Target, phage head-tail joining protein from unclassified Bradyrhizobium (possibly one domain of it): MWTKSDLDKLDAAIATGASSVQFGSGDNAHRTEFRSLEQMLTIRRLIIADVYGTTSPVTYVSHTRD
Starting binder, a nanobody: QVQLVESGGGLVQPRGSLRLSCAASGFLSIIDSISWYRQAPGKEREMVSTILIRNGVTNYSDSVKGRFTISRDNAKNTVYLHMNSLKPEDTAVYYCNAFYGDEHPWGQGTQVTVSS

Structure prediction before any mutation:
Amino acid sequence: MWTKSDLDKLDAAIATGASSVQFGSGDNAHRTEFRSLEQMLTIRRLIIADVYGTTSPVTYVSHTRD
Amino acid sequence: QVQLVESGGGLVQPRGSLRLSCAASGFLSIIDSISWYRQAPGKEREMVSTILIRNGVTNYSDSVKGRFTISRDNAKNTVYLHMNSLKPEDTAVYYCNAFYGDEHPWGQGTQVTVSS
Repeated sequence: MWTKSDLDKLDAAIATGASSVQFGSGDNAHRTEFRSLEQMLTIRRLIIADVYGTTSPVTYVSHTRD
Repeated sequence: QVQLVESGGGLVQPRGSLRLSCAASGFLSIIDSISWYRQAPGKEREMVSTILIRNGVTNYSDSVKGRFTISRDNAKNTVYLHMNSLKPEDTAVYYCNAFYGDEHPWGQGTQVTVSS
């Protein structure tokens, strides 16, 4: 299960050109090495889906009635 | 079903400048990221620059850092690649690519040629 903190860490790595990202915290921390920016962007989509509960960025701008 | 159209390529002198455009057929705000790639004859396609649309975070390959700038204009649904200090080594077809949900559409490409 991905978190907002994981998204922030991944985006920071993208900004700096780093290919290694430490996800999680405390005893659950783990380091992932990415082979490419394409792989990072692919994983990034999975993180967005967990954190925001959808595959569409439009959901962030308008609240669903549910 | 986002479509991407690149434009702005052409012939330019060394140390010249050029601005490429990647126009999206829908709202830019629904796209996760836009990336520029390039492919020179006989070489593999390589990443040039990426912008994360939601937060404006940018990334650049080492070969273009300090020379190229990626930016966006949400009102025009367009991402730009501003290329300065151009070198013959920058000669390539430049493509934009979007991450839109599970779809990863590509544009058709625009040729940039820097004379030697």

Every structure and every shift in binding described here was calculated by a model; none was measured in a laboratory.

## Step 1: Ile30→Asn/Ser33→Val

In the event of Ile30→Asn/Ser33→Val, affinity for the target was predicted to decrease sharply, so the starting design remained the baseline. Both positions lie in CDR1, the first of the nanobody's three binding loops (residues are numbered sequentially along each chain). In the baseline, the binder's Ile30 rested against the target's Val58, while Ser33 made only slight contact with the target's Leu41. The model could not place the variant reliably, so its new contacts are unknown. A polar Asn is probably a poorer partner than Ile for the oily Val58, but the two changes were never separated.

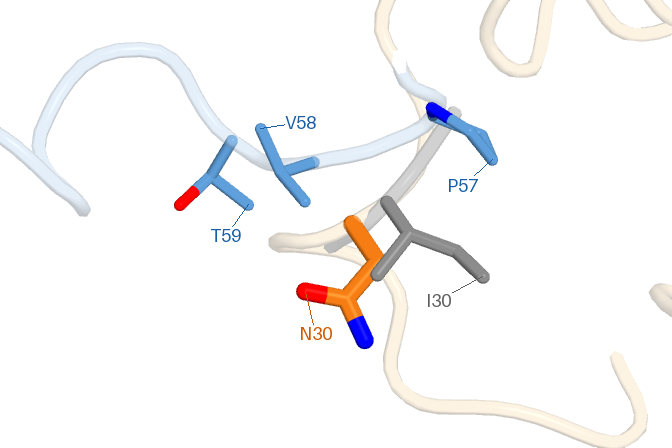
Close-up of Ile30→Asn, with the old side chain in gray, the new one in orange and the target's Pro57, Val58 and Thr59 in blue. Dashes in these pictures mark polar contacts in a single prediction; the description keeps to bonds found in a majority of the models.

## Step 2: Leu52→Tyr

The Leu52→Tyr variant of the binder was predicted to lose much of its affinity, and the baseline did not change. Leu52, in CDR2, nestled against three residues on the target's helices: Asp11, Ile14 and Arg44. With Tyr there, the model gave no trustworthy placement, so the replacement contacts cannot be read. The likeliest reason is size: Tyr is much bulkier than Leu, and the space between those three residues may not accommodate it.

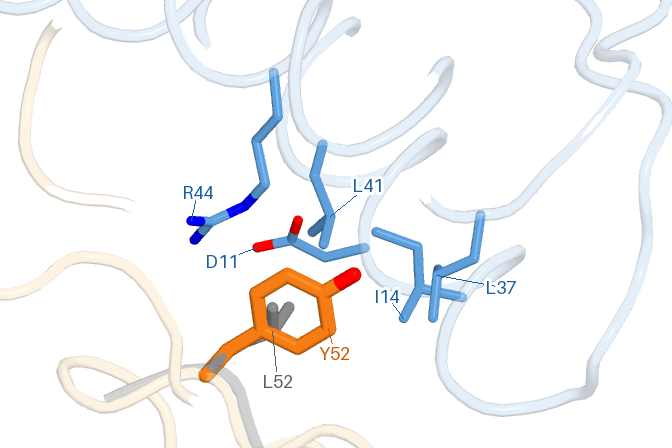
Close-up of Leu52→Tyr, the variant laid onto the earlier design's pose, with the target's Asp11, Ile14, Leu37, Leu41 and Arg44 drawn.

## Step 3: Asp32→Met/Phe99→Trp

If the binder took on Asp32→Met/Phe99→Trp, its engagement with the target was likely to be severely impaired, according to the model. The baseline stayed put. Asp32, in CDR1, formed a salt bridge with the target's Arg45 and also lay against Ile48. Phe99, in CDR3, covered the target's Leu41. The variant had no dependable placement. Met carries no charge, so it could not have kept the salt bridge, which may account for part of the loss. How much the larger Trp contributed cannot be told from this pair.

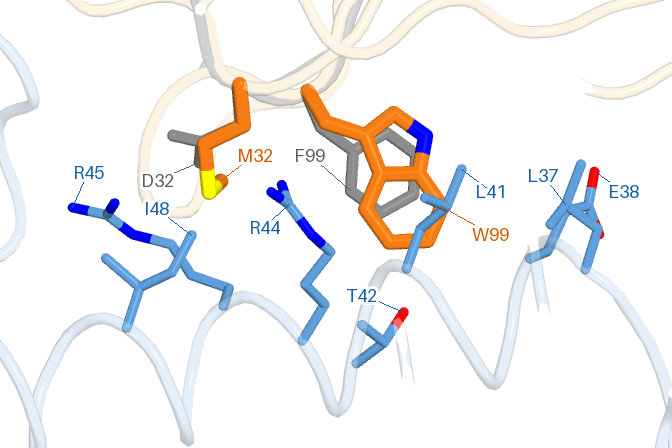
Close-up of Phe99→Trp and Asp32→Met, the variant laid onto the earlier design's pose, with the target's Leu37, Glu38, Leu41, Thr42, Arg44, Arg45 and Ile48 drawn.

## Step 4: Ser35→Arg/Arg54→Lys

The predicted affinity conferred by Ser35→Arg/Arg54→Lys trailed that of the baseline by a wide margin, and the baseline was kept. Ser35, in CDR1, lightly met the target's Leu41. Arg54, in CDR2, had only loose contact with the target's Ile48 and Tyr52. No reliable pose emerged for the pair. Arg is long and charged where Ser was small and faced an oily Leu, which may have been disruptive. Lys preserves the positive charge of Arg, but its separate effect was not tested.

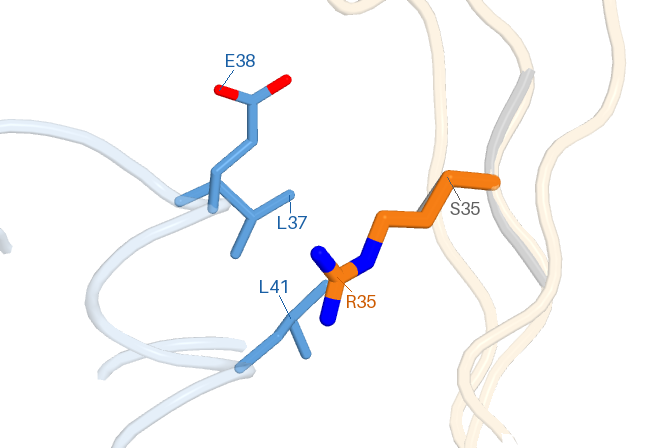
Close-up of Ser35→Arg, the variant laid onto the earlier design's pose, with the target's Leu37, Glu38 and Leu41 drawn.

## Step 5: Leu52→Ile

In the event of Leu52→Ile, affinity for the target was predicted to decrease, plainly but less drastically than with Tyr at this position. The baseline was unchanged. This time the model did place the variant. Where the binder's Leu52 had touched the target's Asp11, Ile14 and Arg44, Ile52 held on to Arg44 alone. Ile is as oily as Leu but branches differently, so shape, and not just greasiness, probably matters here.

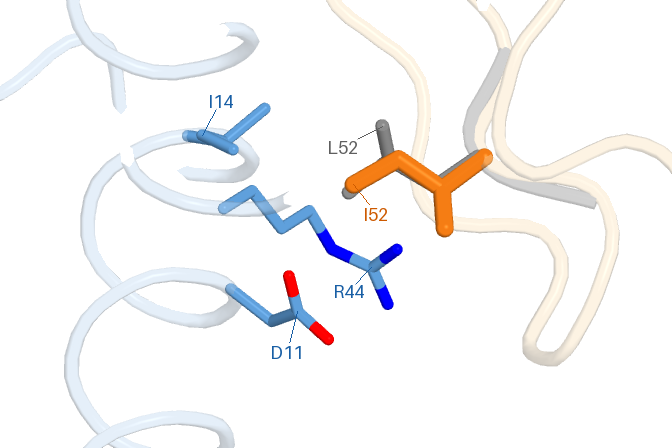
Close-up of Leu52→Ile, the old binder laid onto the new pose, with the target's Asp11, Ile14 and Arg44 drawn.

## Step 6: Leu52→Tyr/Val57→Ile

The Leu52→Tyr/Val57→Ile variant of the binder was predicted to lose a great deal of affinity, leaving the baseline as it was. Val57, also in CDR2, sat against the target's Ile14 and Ala15, beside the patch used by Leu52. Once more there was no reliable placement. Leu52→Tyr alone had already brought a large predicted loss in Step 2, and its bulk may again be the obstacle. Adding Ile57 did not rescue it, though what Ile57 would do by itself remains unknown.

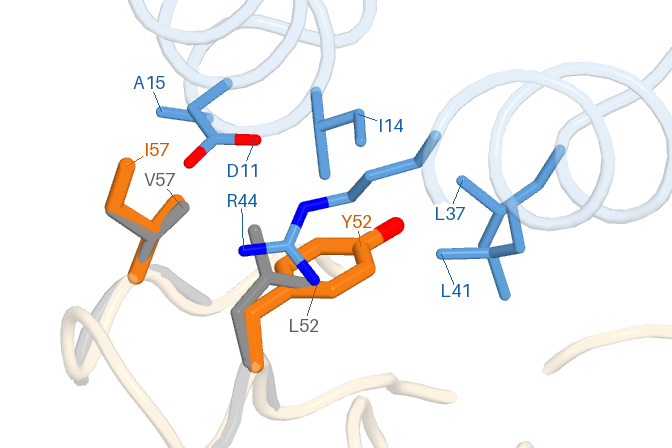
Close-up of Leu52→Tyr and Val57→Ile, the variant laid onto the earlier design's pose, with the target's Asp11, Ile14, Ala15, Leu37, Leu41 and Arg44 drawn.

## Step 7: Asp32→Glu

If the binder took on Asp32→Glu, its engagement with the target was likely to be impaired, by a plain margin in the model. The baseline held. Asp32 had its salt bridge to the target's Arg45 and its contact with Ile48. Glu32 has the same negative charge, yet it only grazed Arg44, Arg45 and Ser56, with no salt bridge. Glu is one carbon longer than Asp, and that extra length probably suits this site less well. Charge alone was not enough.

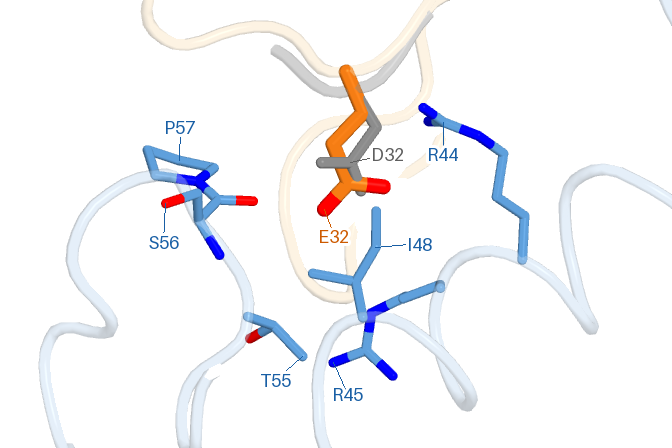
Close-up of Asp32→Glu, with the target's Arg44, Arg45, Ile48, Thr55, Ser56 and Pro57 drawn.

## Step 8: Val57→Phe/Thr58→Leu

The predicted affinity conferred by Val57→Phe/Thr58→Leu trailed that of the baseline plainly, so neither change was carried forward. Val57 had lain against the target's Ile14 and Ala15; Phe57 lay against Asp11 and Ala15 instead. Thr58, its CDR2 neighbor, had touched Ile14 and Ala15 lightly, and Leu58 kept only a faint contact with Ala15. The binder's placement also shifted. The bulk of Phe may have forced that movement, but the pair does not show which change cost more.

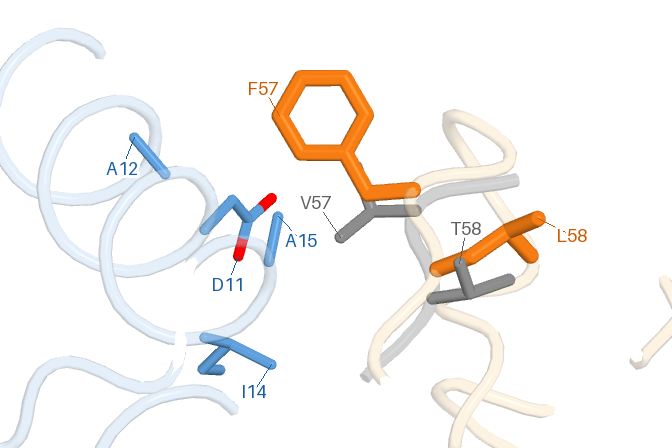
Close-up of Val57→Phe and Thr58→Leu, with the target's Asp11, Ala12, Ile14 and Ala15 drawn.

## Step 9: Thr58→Ser

In the event of Thr58→Ser, affinity for the target was predicted to stay put, and the baseline was not replaced. Thr58 made slight contact with the target's Ile14 and Ala15; Ser58 retained only the touch on Ala15. Ser is Thr without a methyl group, so this was a small trim at a place that contributed little contact to begin with. That probably explains why the model registered no real difference.

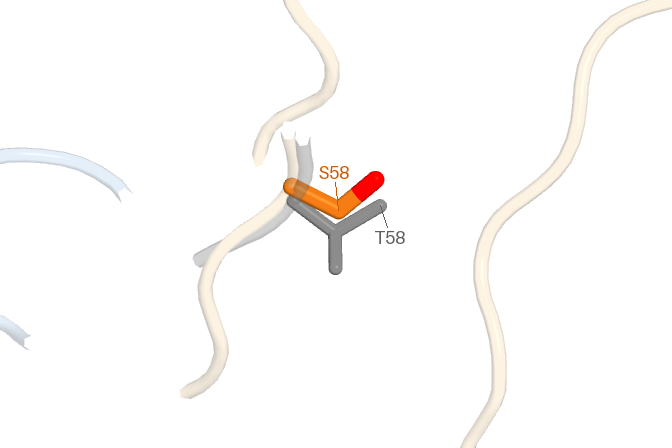
Close-up of Thr58→Ser, with no target residue close enough to be drawn.

## Step 10: Leu52→Arg

The Leu52→Arg variant of the binder was predicted to lose affinity heavily, and the baseline stood. Leu52 still had its three partners on the target, Asp11, Ile14 and Arg44. The model could not settle Arg52 in a dependable pose. Asp11 might seem to invite a positive charge, but Arg44 is positive too, and Ile14 offers nothing to a charged group. A long, charged side chain therefore probably fits this mixed patch poorly.

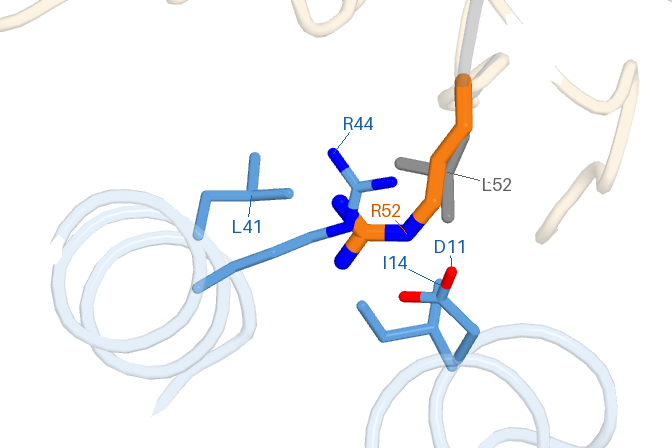
Close-up of Leu52→Arg, the variant laid onto the earlier design's pose, with the target's Asp11, Ile14, Leu41 and Arg44 drawn.

## Step 11: Arg54→Asn

If the binder took on Arg54→Asn, its engagement with the target was likely to be enhanced, by a plain margin in the model. This variant became the new baseline. Arg54 had only brushed the target's Ile48 and Tyr52. The shorter, uncharged Asn54 formed a hydrogen bond with the target's Arg44. Exchanging a loose contact for a defined polar one, without placing another positive charge near Arg44, is a reasonable explanation for the gain.

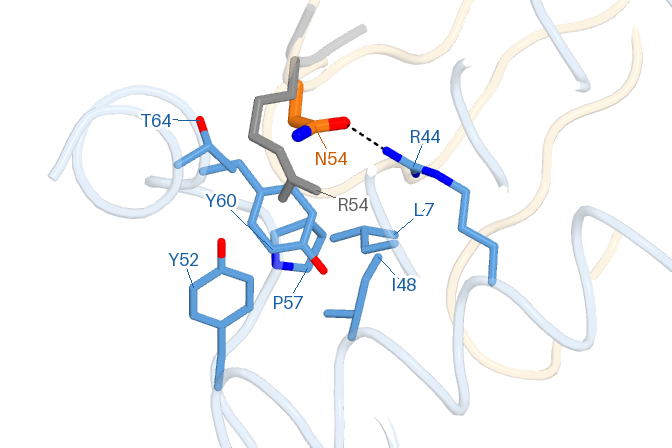
Close-up of Arg54→Asn, with the target's Leu7, Arg44, Ile48, Tyr52, Pro57, Tyr60 and Thr64 drawn.

## Step 12: Ile30→Leu

The predicted affinity conferred by Ile30→Leu exceeded that of the baseline plainly, and the change was carried forward on top of Asn54. The contacts at the site do not explain this. Ile30 had touched the target's Val58 only lightly in the current baseline, and Leu30 had no lasting contact with the target at all. Elsewhere, the binder's Met47, a framework residue, came to rest against the target's Glu38. Whether that accounts for the improvement is uncertain.

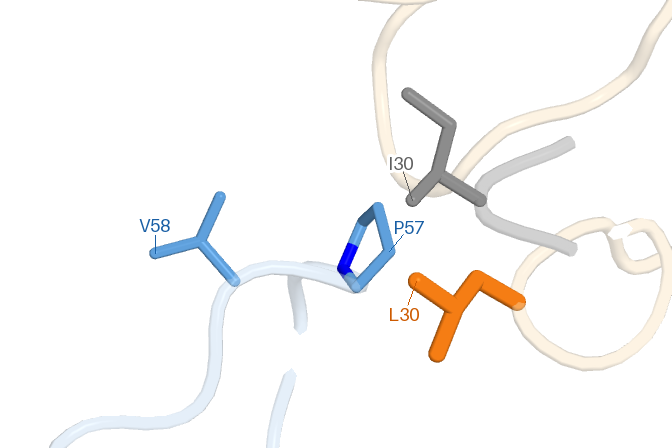
Close-up of Ile30→Leu, with the target's Pro57 and Val58 drawn.

## Step 13: Phe99→Tyr/Asp102→Thr

In the event of Phe99→Tyr/Asp102→Thr, affinity for the target was predicted to increase plainly, and the pair joined the baseline. Both positions are in CDR3. Tyr99 kept the contact Phe99 had with the target's Leu41, as expected of a similar aromatic ring. Residue 102 had no lasting contact with the target either as Asp or as Thr. The contacts thus show what was preserved, not what was gained, and the two changes cannot be credited separately.

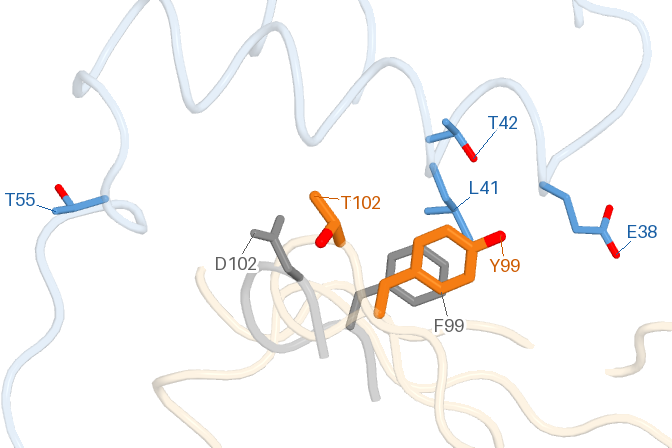
Close-up of Phe99→Tyr and Asp102→Thr, with the target's Glu38, Leu41, Thr42 and Thr55 drawn.

## Step 14: Asn54→Arg

The Asn54→Arg variant of the binder was predicted to keep its affinity, with no real change, so Asn54 stayed in the baseline. This restored the starting residue in an altered background. Asn54's hydrogen bond to the target's Arg44 disappeared. Arg54 instead formed a salt bridge with Asp11 and lay against Tyr60, but it also sat near the positive charges of Lys4 and Arg44. Attraction and repulsion may roughly have cancelled out.

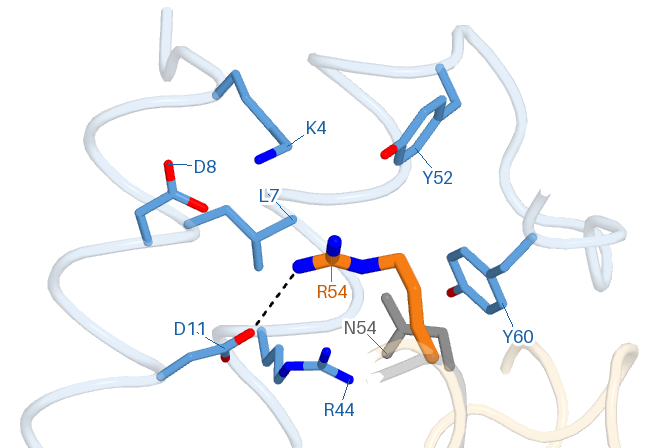
Close-up of Asn54→Arg, with the target's Lys4, Leu7, Asp8, Asp11, Arg44, Tyr52 and Tyr60 drawn.

## Step 15: Asn54→Arg/Thr58→Val

If the binder took on Asn54→Arg/Thr58→Val, its engagement with the target was likely to be preserved, and the baseline did not move. Arg54 again gave up the hydrogen bond to the target's Arg44 and lay against Tyr60, this time without the salt bridge to Asp11. Val58 touched Ile14 and Ala15 as faintly as Thr58 had. Val and Thr are close in size, which probably helps explain why so little changed at that position.

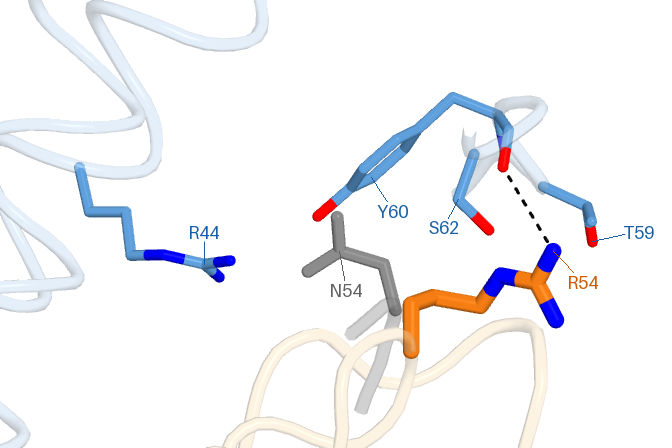
Close-up of Asn54→Arg, with the target's Arg44, Thr59, Tyr60 and Ser62 drawn.

## Step 16: Asp32→Gln/Gly101→Lys

The predicted affinity conferred by Asp32→Gln/Gly101→Lys trailed that of the baseline by a wide margin, and the baseline remained. Asp32 held its salt bridge to the target's Arg45, and Gly101, in CDR3, lightly touched the same Arg. The variant could not be placed reliably. Gln32 is neutral and Lys101 is positive, so the pair removed a negative charge and added a positive one near Arg45, an unfavorable combination in all likelihood. Their shares cannot be separated.

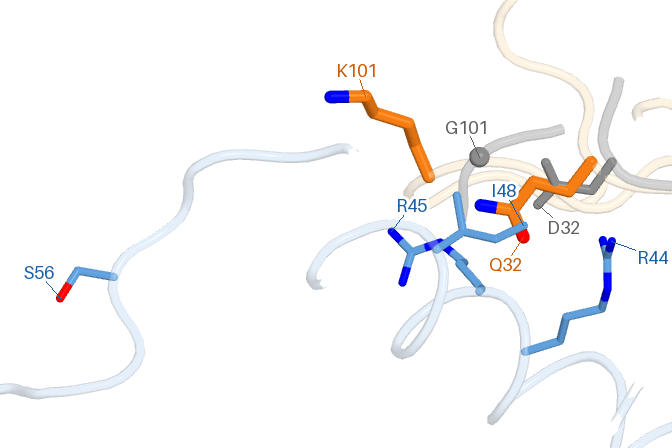
Close-up of Asp32→Gln and Gly101→Lys, with the target's Arg44, Arg45, Ile48 and Ser56 drawn.

## Step 17: Ser29→Phe

In the event of Ser29→Phe, affinity for the target was predicted to stay put, and the baseline was retained. Ser29, in CDR1, had grazed the target's Tyr60. Phe29 formed no lasting contact with the target. A large aromatic ring can add binding only where it finds a surface to cover, and here it apparently found none.

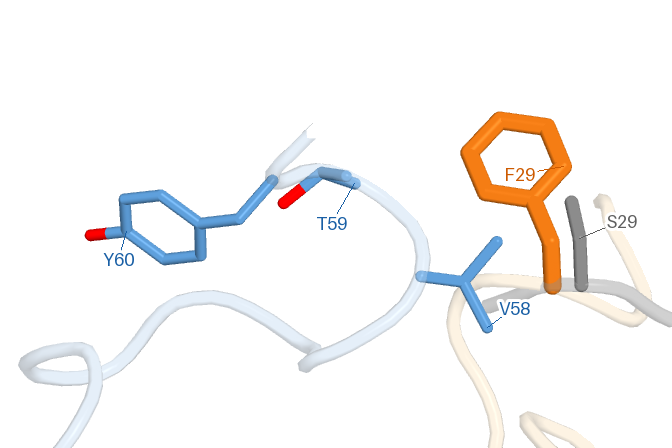
Close-up of Ser29→Phe, with the target's Val58, Thr59 and Tyr60 drawn.

## The final design

The best design was the baseline set in Step 13, carrying Ile30→Leu, Arg54→Asn, Phe99→Tyr and Asp102→Thr. Its predicted affinity was far above that of the starting binder, and the model placed its interface with confidence.

Final binder: QVQLVESGGGLVQPRGSLRLSCAASGFLSLIDSISWYRQAPGKEREMVSTILINNGVTNYSDSVKGRFTISRDNAKNTVYLHMNSLKPEDTAVYYCNAYYGTEHPWGQGTQVTVSS

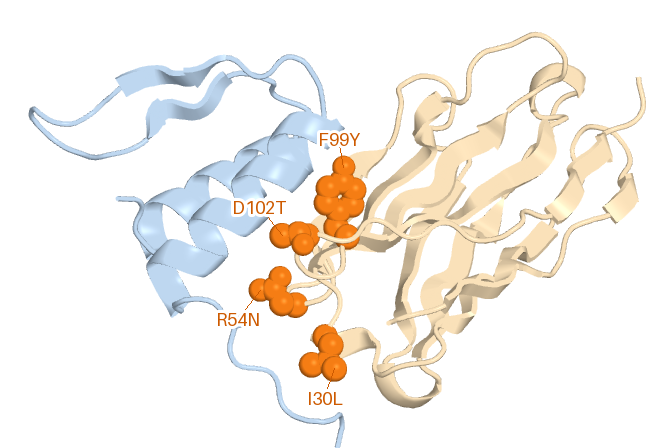
The whole final complex, with the target in pale blue, the binder in pale orange and the side chains that differ from the start as orange spheres.

## What this target wants from a binder

The predictions favor a CDR2 that fits closely against the target's helices. Position 52 was the least forgiving: Leu met Asp11, Ile14 and Arg44, while Ile, Tyr and Arg all lost predicted affinity. Keep Leu there, and avoid bulk or charge. Position 57 appears to suit a small, oily Val beside Ala15, although larger residues were tried only alongside other changes. Asn55, hydrogen-bonded to Asp11, and Asn59, bonded to the backbone of Ile14, were never varied and are sensible to keep.

In CDR1, position 32 favors Asp, whose short, negative side chain pairs with Arg45. Glu was predicted to be weaker, and the neutral replacements fell much further, though always with a second change. Position 30 favored Leu, for reasons the contacts leave open.

Leu41 wants an oily or aromatic cover. Tyr99 supplied it in the final design, helped by Thr50, while Met47 lay against Leu37 and Tyr37 engaged Glu38. The benefit of Tyr99 remains tied to Thr102.

Some positions were more tolerant. Asn54 improved on Arg in the starting background, yet returning to Arg later made little difference, so its advantage may depend on context. Position 58 accepted Ser without a predicted penalty, and Val likewise when paired with Arg54. Extra positive charge near Arg44 and Arg45 deserves caution, and added bulk should have a target surface to meet.